Nanobody substitutions against a DUF3850 domain-containing protein

The target is a DUF3850 domain-containing protein from an unclassified Cornellvirus, or possibly one domain of it. The site spans several strands, a short helix and adjoining loop residues.

Target sequence: MQMTRELKIYPEYFYGVVTGVKKAELRRTDDRTFNTGDLLVLHECTDGKYTGQQIAARITDVSDVTQFVGKPMALLSFELCD

Starting nanobody (VHH) sequence: QVQLQESGGGSVQAGGSLTLSCAASGYISNVIIAGWFRQAPGKENEGVAAIFFVIGEITYADSVKGRFTISRDNAKDTVYLRMNSLKPEDTAIYYCASKVSNKRGGKNTIYWGQGTQVTVSS

Backbone model:
């Protein structure tokens, strides 16, 4: 069973995702796990407020970068859903 | 086969500067993150600085912030670590590493260099 993950994202990065320019996102993993095939629902948010815009993307790769950055983190590669 | 090669290590007085280089001997594509690690005698290997290739983010260990700068030459697949205001505590073997994505969906690979000694005397 694939999981759905709800995440907040700033408007400037949201635009990159919508246009297909931004295909990866760096996220903390200390309180959750991400897996290839999971659905990301990215909610545009600024100053603690949702704008009402969102987009869905499918995780295509999860790269654990904890060793490099010194705290639990993964780089999530994704592609837009239709 | 890809091999990473560090250069620029050596001995310096406290307060001095060194710049380390990490060059690849073969073709590397789809680098996720590259970074520098160090291991002092009797200590565990620790991450020092890292740079993400696609998203452009840079991270540093707290102990080196403001003193060390990681950078890359996009044209040559070379990663640098400029080390200023060196302290005896920075004495260690420094290793570069690169984590690359497998384009065909296999496991990602980490390539390591052989290490270069940095010695900072008081």
């Amino acid at each position: 069973m694939q999981m759905t993950r709800e995440l907040k994202i700033y408007p400037e990065y949201f635009y990159g995702v919508v246009t297909g320019v931004k295909k990866a996102e760096l996220r903390r993993t200390d309180d959750r796990t991400f897996n290839t095939g999971d659905l990301l629902v990215l909610h545009e948010c600024t100053d603690g407020k949702y704008t009402g815009q969102q987009i869905a993307a499918r995780i295509t790769d999860v790269s654990d970068v904890t060793q490099f950055v010194g705290k639990p983190m993964a780089l999530l590669s994704f592609e837009l859903c239709d | 086969q890809v091999q990473l090669q560090e250069s620029g290590g050596g001995s310096v007085q406290a307060g001095g500067s060194l710049t380390l280089s990490c060059a690849a001997s073969g073709y590397i594509s789809n680098v996720i993150i590259a970074g520098w690690f160090r291991q002092a005698p009797g200590k565990e290997n620790e991450g020092v600085a890292a740079i993400f290739f696609v998203i452009g983010e840079i991270t540093y260990a707290d102990s080196v912030k403001g003193r060390f700068t990681i950078s890359r030459d996009n044209a040559k697949d070379t990663v640098y670590l400029r080390m200023n205001s060196l302290k005896p505590e920075d004495t260690a073997i420094y290793y570069c590493a690169s984590k690359v994505s497998n384009k065909r969906g296999g496991k990602n690979t980490i390539y390591w260099g052989q290490g270069t000694q940095v010695t900072v005397s008081s």

Residues are numbered sequentially along each chain, not by an antibody scheme. Every structure and every effect on binding described here comes from computation rather than experiment.

In the starting model, binder I33, F37, A50, A97, K99 and I110 surround F68 on the target helix. Binder F52 and I55 lie against target L26 and L75, while binder K99 and N108 form hydrogen bonds to the strand carrying target S63 and D64. Each mutant is made from, and compared with, the current lead, which is initially this design.

Problem 1. In the binder's CDR1, the substitution is I to H at position 33. What happens to predicted affinity?

Solution. Predicted affinity is much lower, and the mutant is dropped. I33 rests against target V65 and F68, whereas the histidine mutant cannot be placed reliably on the target. A polar ring is probably a poor partner for these two hydrophobic side chains.

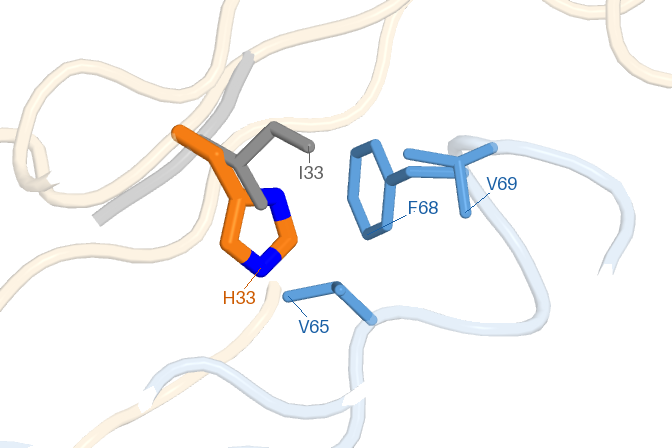
I to H at position 33 is overlaid on the earlier pose, with the old side chain gray, the new one orange and target V65, F68 and V69 blue. In every panel, a dashed line is a polar contact in that particular model; the text follows the consensus of the predictions, so the two can differ.

Problem 2. How does the binder fare with I to T at position 32, also in CDR1?

Solution. It is strongly disfavored by the calculation, so I32 stays. Isoleucine touches target S63 and L75, and with threonine no dependable complex emerges. Threonine keeps the branched shape but is shorter and polar, which suggests that nonpolar bulk matters here.

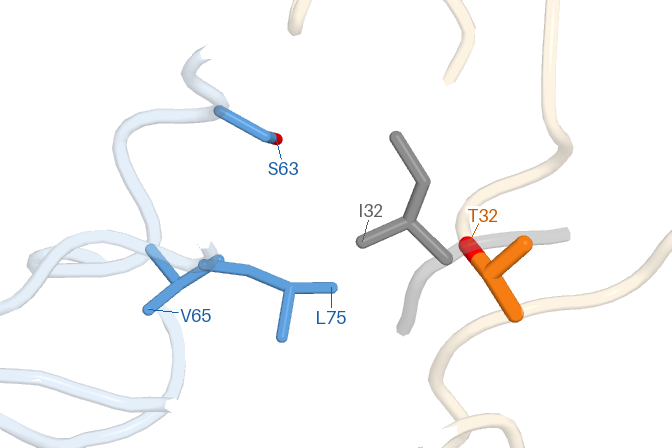
I to T at position 32 is shown with target S63, V65 and L75.

Problem 3. A mutant combines F to L at position 52 in CDR2 with A to V at position 97 in CDR3. What is the result?

Solution. Predicted binding is far weaker, and neither substitution is kept. Binder F52 contacts target L26, V65, V69 and L75, and binder A97 meets target F68. The mutant has no well-defined binding mode. Valine may crowd F68 or leucine may cover too little surface, but the pair cannot separate these possibilities.

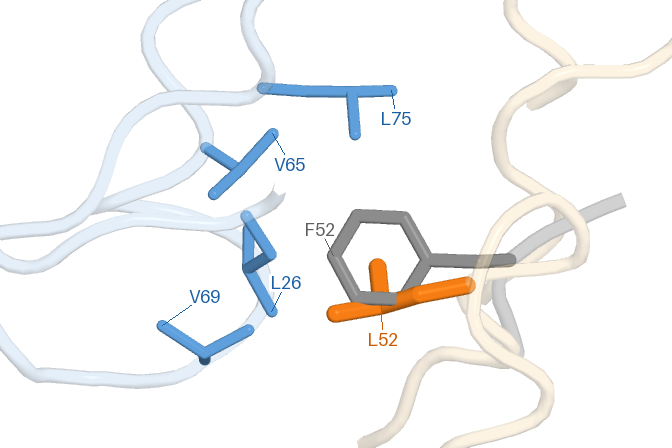
F to L at position 52 appears beside target L26, V65, V69 and L75.

Problem 4. What follows from E to F at position 57, in CDR2?

Solution. Predicted affinity is higher, and this mutant becomes the current lead. The glutamate has no consistent partner, while the phenylalanine lies against target L26. Trading a charge for a nonpolar ring plausibly buries more of that leucine.

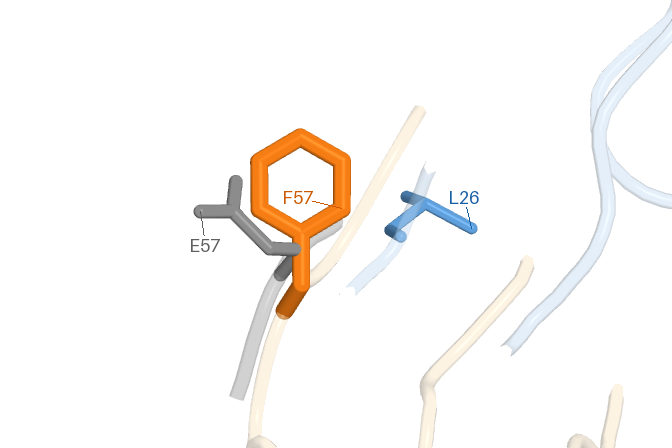
E to F at position 57 is drawn next to target L26.

Problem 5. What is the effect of A to T at position 97, in CDR3?

Solution. It is predicted to be severely deleterious and is discarded. Alanine sits against target F68, and the threonine mutant finds no convincing placement. The space beside that ring seems to exclude a larger, branched residue, which would also fit the earlier mutant containing valine.

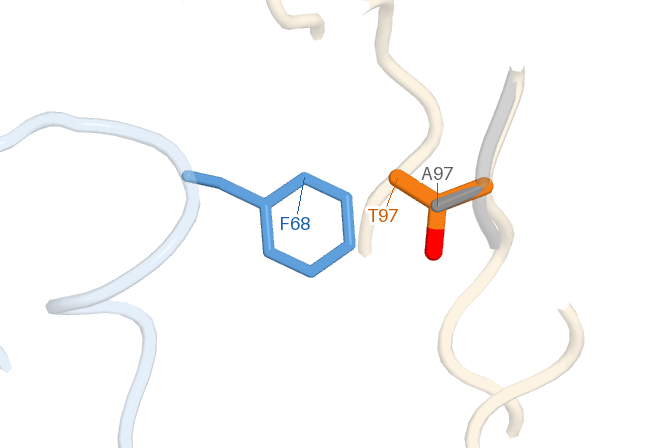
A to T at position 97 is superimposed on the earlier pose near target F68.

Problem 6. CDR2 receives F to M at position 52. Which way does predicted binding move?

Solution. Predicted binding is stronger, and M52 joins F57 in the current lead. Methionine keeps the contacts with target L26 and L75 but gives up V65 and V69. Binder F57 now reaches target V69, while binder I55 loses a contact with target A24. A flexible chain may let its neighbors settle better, though the contacts alone do not explain the gain.

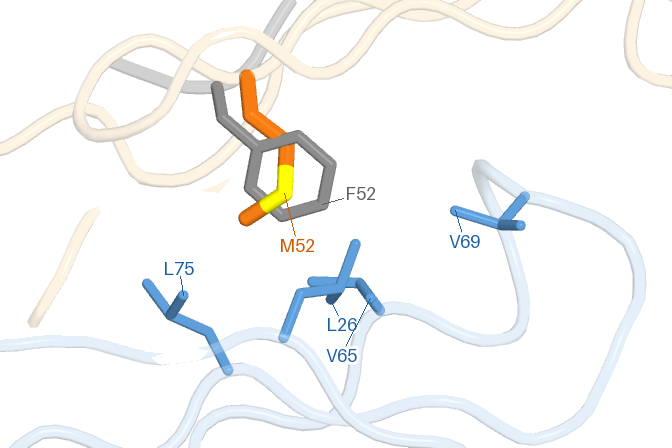
F to M at position 52 is shown among target L26, V65, V69 and L75.

Problem 7. Two CDR3 substitutions come together, N to K at position 108 and I to V at position 110. How do they fare?

Solution. The pair is favored by the calculation, and both enter the current lead. Binder N108 forms a hydrogen bond to target S63. Lysine instead lies along S63, forms a salt bridge with target D61 and donates a hydrogen bond to the backbone of target V62. Binder position 110 touches target F68 before and after. The new charge pair is an appealing explanation, but neither substitution is tested alone.

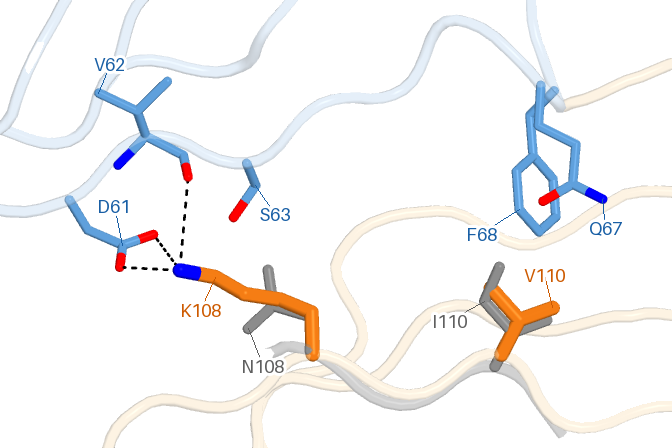
N to K at position 108 and I to V at position 110 appear with target D61, V62, S63, Q67 and F68.

Problem 8. What happens when CDR1 carries I to G at position 32 and G to N at position 35?

Solution. Predicted affinity is far lower, leaving the current lead unchanged. In that lead, binder I32 contacts target S63 and binder G35 only grazes target F68. The mutant's position on the target is uncertain. Glycine may loosen the loop, asparagine may crowd the ring, or both may contribute.

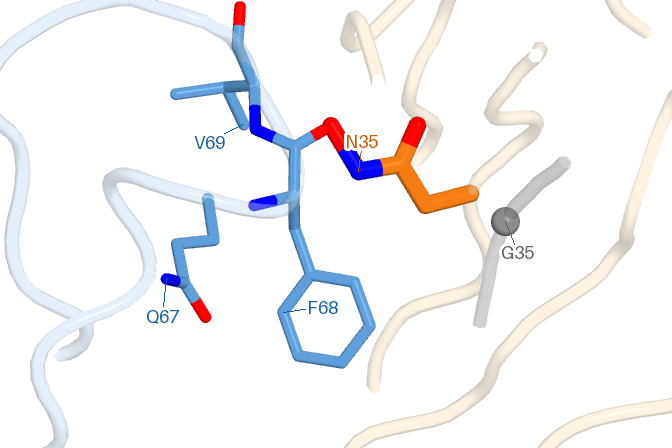
G to N at position 35 is drawn with target Q67, F68 and V69.

Problem 9. How does the calculation treat S to P at position 98, in CDR3?

Solution. The mutant is heavily disfavored and is set aside. Serine makes only marginal contact with target F68, yet proline leaves no reliable model of the complex. Proline restricts the backbone and lacks an amide hydrogen, so it may displace the flanking binder residues A97 and K99.

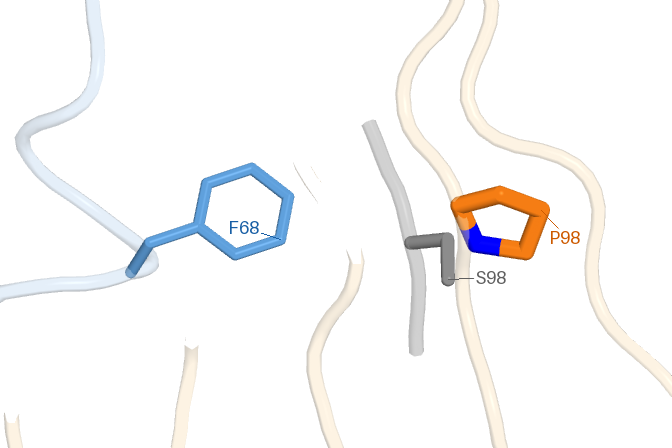
S to P at position 98 is shown near target F68.

Problem 10. CDR3 takes K to V at position 99 and K to I at position 108. What is expected?

Solution. Predicted binding is much weaker, so both lysines remain. Binder K99 bonds to the backbone of target D64 and leans on F68, while binder K108 engages target D61, V62 and S63. The mutant yields no trustworthy arrangement. Its hydrocarbon side chains cannot supply those hydrogen bonds or the salt bridge, a likely cause, although each substitution's share is unknown.

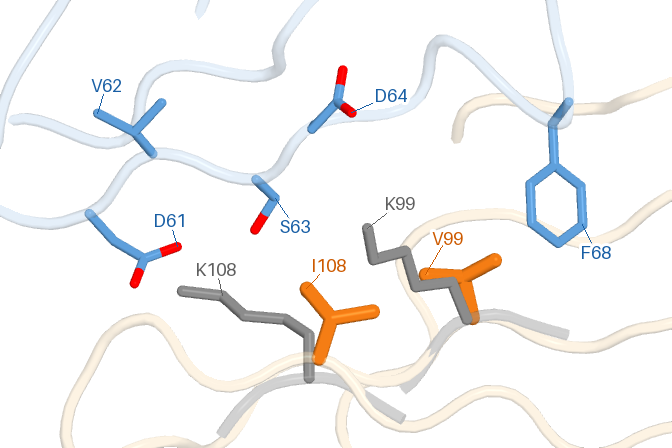
K to V at position 99 and K to I at position 108 are laid onto the earlier pose with target D61, V62, S63, D64 and F68.

Problem 11. What does K to R at position 108, in CDR3, do?

Solution. Predicted affinity is lower, and lysine is retained. Arginine preserves the salt bridge with target D61 and forms a hydrogen bond to S63, but loses the bond to the V62 backbone. Positive charge is apparently not the whole story, and lysine's compact tip may fit this strand better.

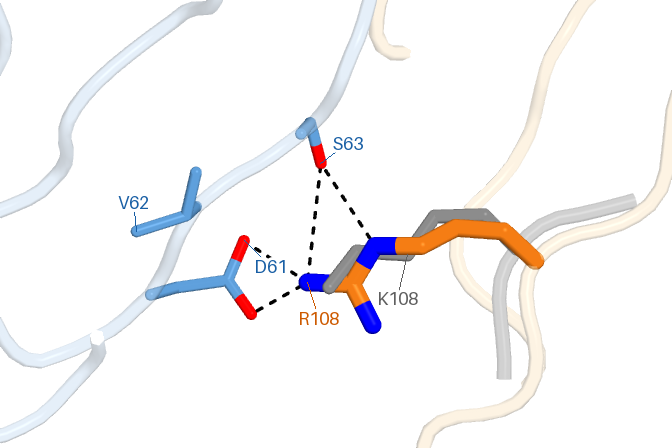
K to R at position 108 appears alongside target D61, V62 and S63.

Problem 12. A mutant pairs I to Q at position 32 in CDR1 with T to F at position 59 in CDR2. How does it compare?

Solution. The pair is predicted to be deleterious and is not adopted. Binder Q32 replaces packing against target S63 with hydrogen bonds to D61 and S63, and binder F59 keeps target V69 while adding F68. The backbone of binder G105 also bonds to target D61, but binder F57 loses V69. The added contacts do not account for the outcome, though stripping water from polar groups can cost more than new bonds repay.

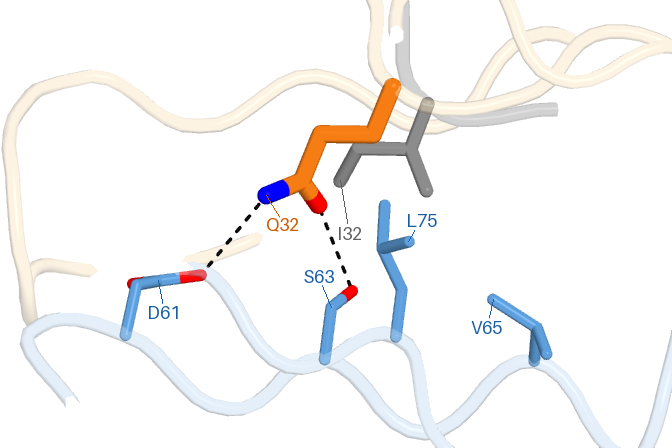
I to Q at position 32 is shown with target D61, S63, V65 and L75.

Problem 13. What results from I to V at position 55 in CDR2 together with K to R at position 99 in CDR3?

Solution. Predicted binding is weaker, and the current lead stands. Binder V55 still touches target L75 but exchanges L26 for A24. Binder R99 retains lysine's contacts with the target D64 backbone and F68. Either reduced cover of L26 or arginine's bulkier tip could be responsible.

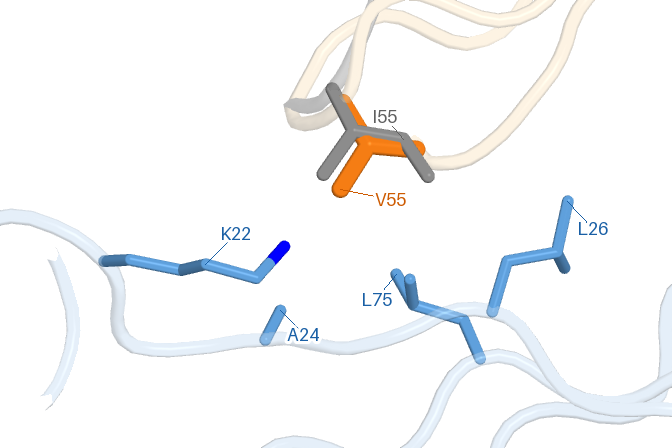
I to V at position 55 is drawn among target K22, A24, L26 and L75.

Problem 14. How does I to L at position 55, in CDR2, affect the design?

Solution. It is predicted to be roughly neutral, so I55 stays. Leucine keeps target L26 and L75 and adds A24 and E25. Binder M52 also gains target V65, and the backbone of binder G105 bonds to target D61. These extra contacts bring no clear advantage, perhaps because the two isomers bury similar nonpolar surface.

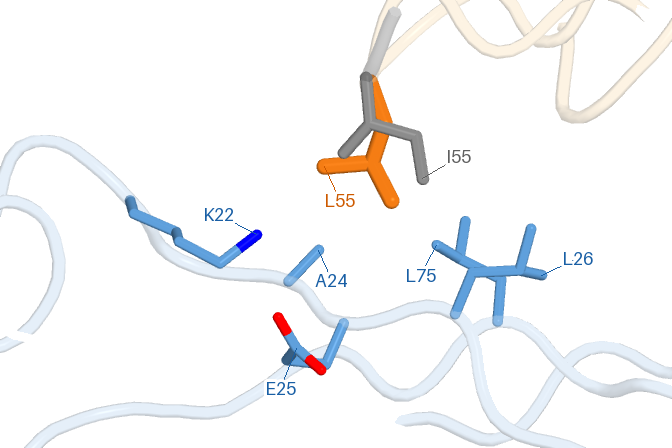
I to L at position 55 appears with target K22, A24, E25, L26 and L75.

Problem 15. CDR2 carries both M to Y at position 52 and I to V at position 55. What is the outcome?

Solution. The calculation strongly disfavors the pair, and neither is carried forward. Binder M52 and I55 both contact target L26 and L75, but the mutant has no credible bound geometry. Because V55 still allows a defined complex in Problem 13, suspicion falls on tyrosine's bulk and hydroxyl, although this mutant does not isolate it.

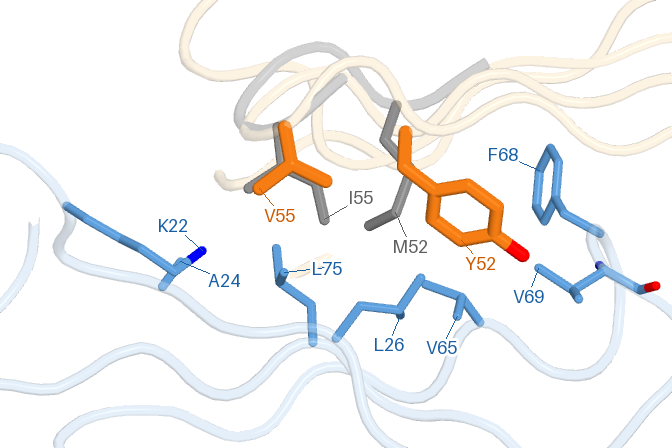
M to Y at position 52 and I to V at position 55 are overlaid on the earlier pose near target A24, L26, V65, V69 and L75.

Problem 16. What happens with M to I at position 52, in CDR2?

Solution. The substitution is predicted to be beneficial, and the mutant becomes the current lead. Isoleucine touches target L26 and L75 as methionine does, while binder F57 loses target V69, so the contacts offer no clear reason. The less flexible side chain may give up less freedom on binding.

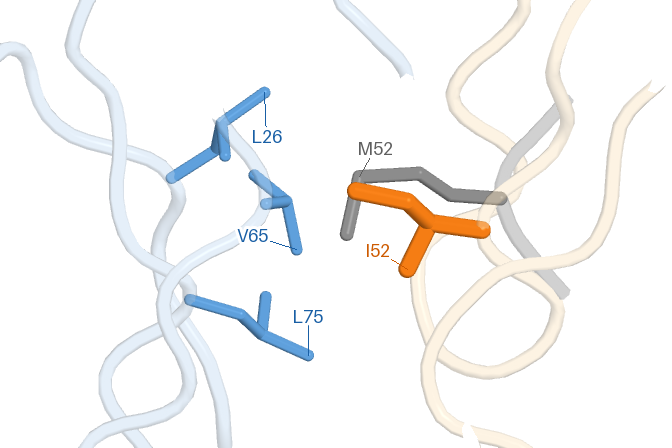
M to I at position 52 is shown beside target L26, V65 and L75.

This mutant is the best overall, with predicted affinity far higher than that of the starting design and a confidently modelled interface. It carries F to I at position 52, E to F at position 57, N to K at position 108 and I to V at position 110.

Final sequence: QVQLQESGGGSVQAGGSLTLSCAASGYISNVIIAGWFRQAPGKENEGVAAIIFVIGFITYADSVKGRFTISRDNAKDTVYLRMNSLKPEDTAIYYCASKVSNKRGGKKTVYWGQGTQVTVSS

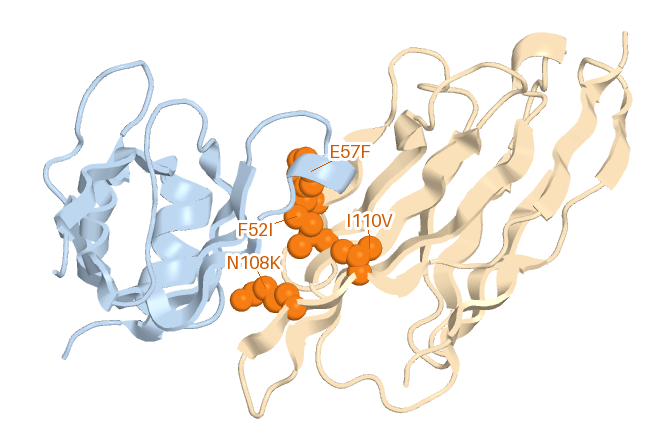
The whole final complex shows the target in pale blue and the binder in pale orange, with side chains that differ from the start as orange spheres.

The predictions favor a close, largely nonpolar enclosure for target F68, built from binder I33, F37, A50, A97, V110 and the side chain of K99. Histidine at 33, threonine at 97 and proline at 98 are each strongly disfavored. Nearby, binder T59 meets target V69, and isoleucine at 32 outperforms every mutant that replaces it.

Over target L26 and L75, the predictions favor aliphatic binder residues: isoleucine ahead of methionine, and methionine ahead of phenylalanine, at 52, with isoleucine or leucine at 55. Phenylalanine at 57 extends this cover.

Along the target strand from D61 to D64, they favor lysines at binder positions 99 and 108, which reach the backbone and, from 108, pair with D61. Mutants carrying arginine or nonpolar residues there fare worse. Overall, the calculation favors fitted nonpolar side chains on the hydrophobic patch and lysines beside the strand, while avoiding added polarity or crowding around target F68.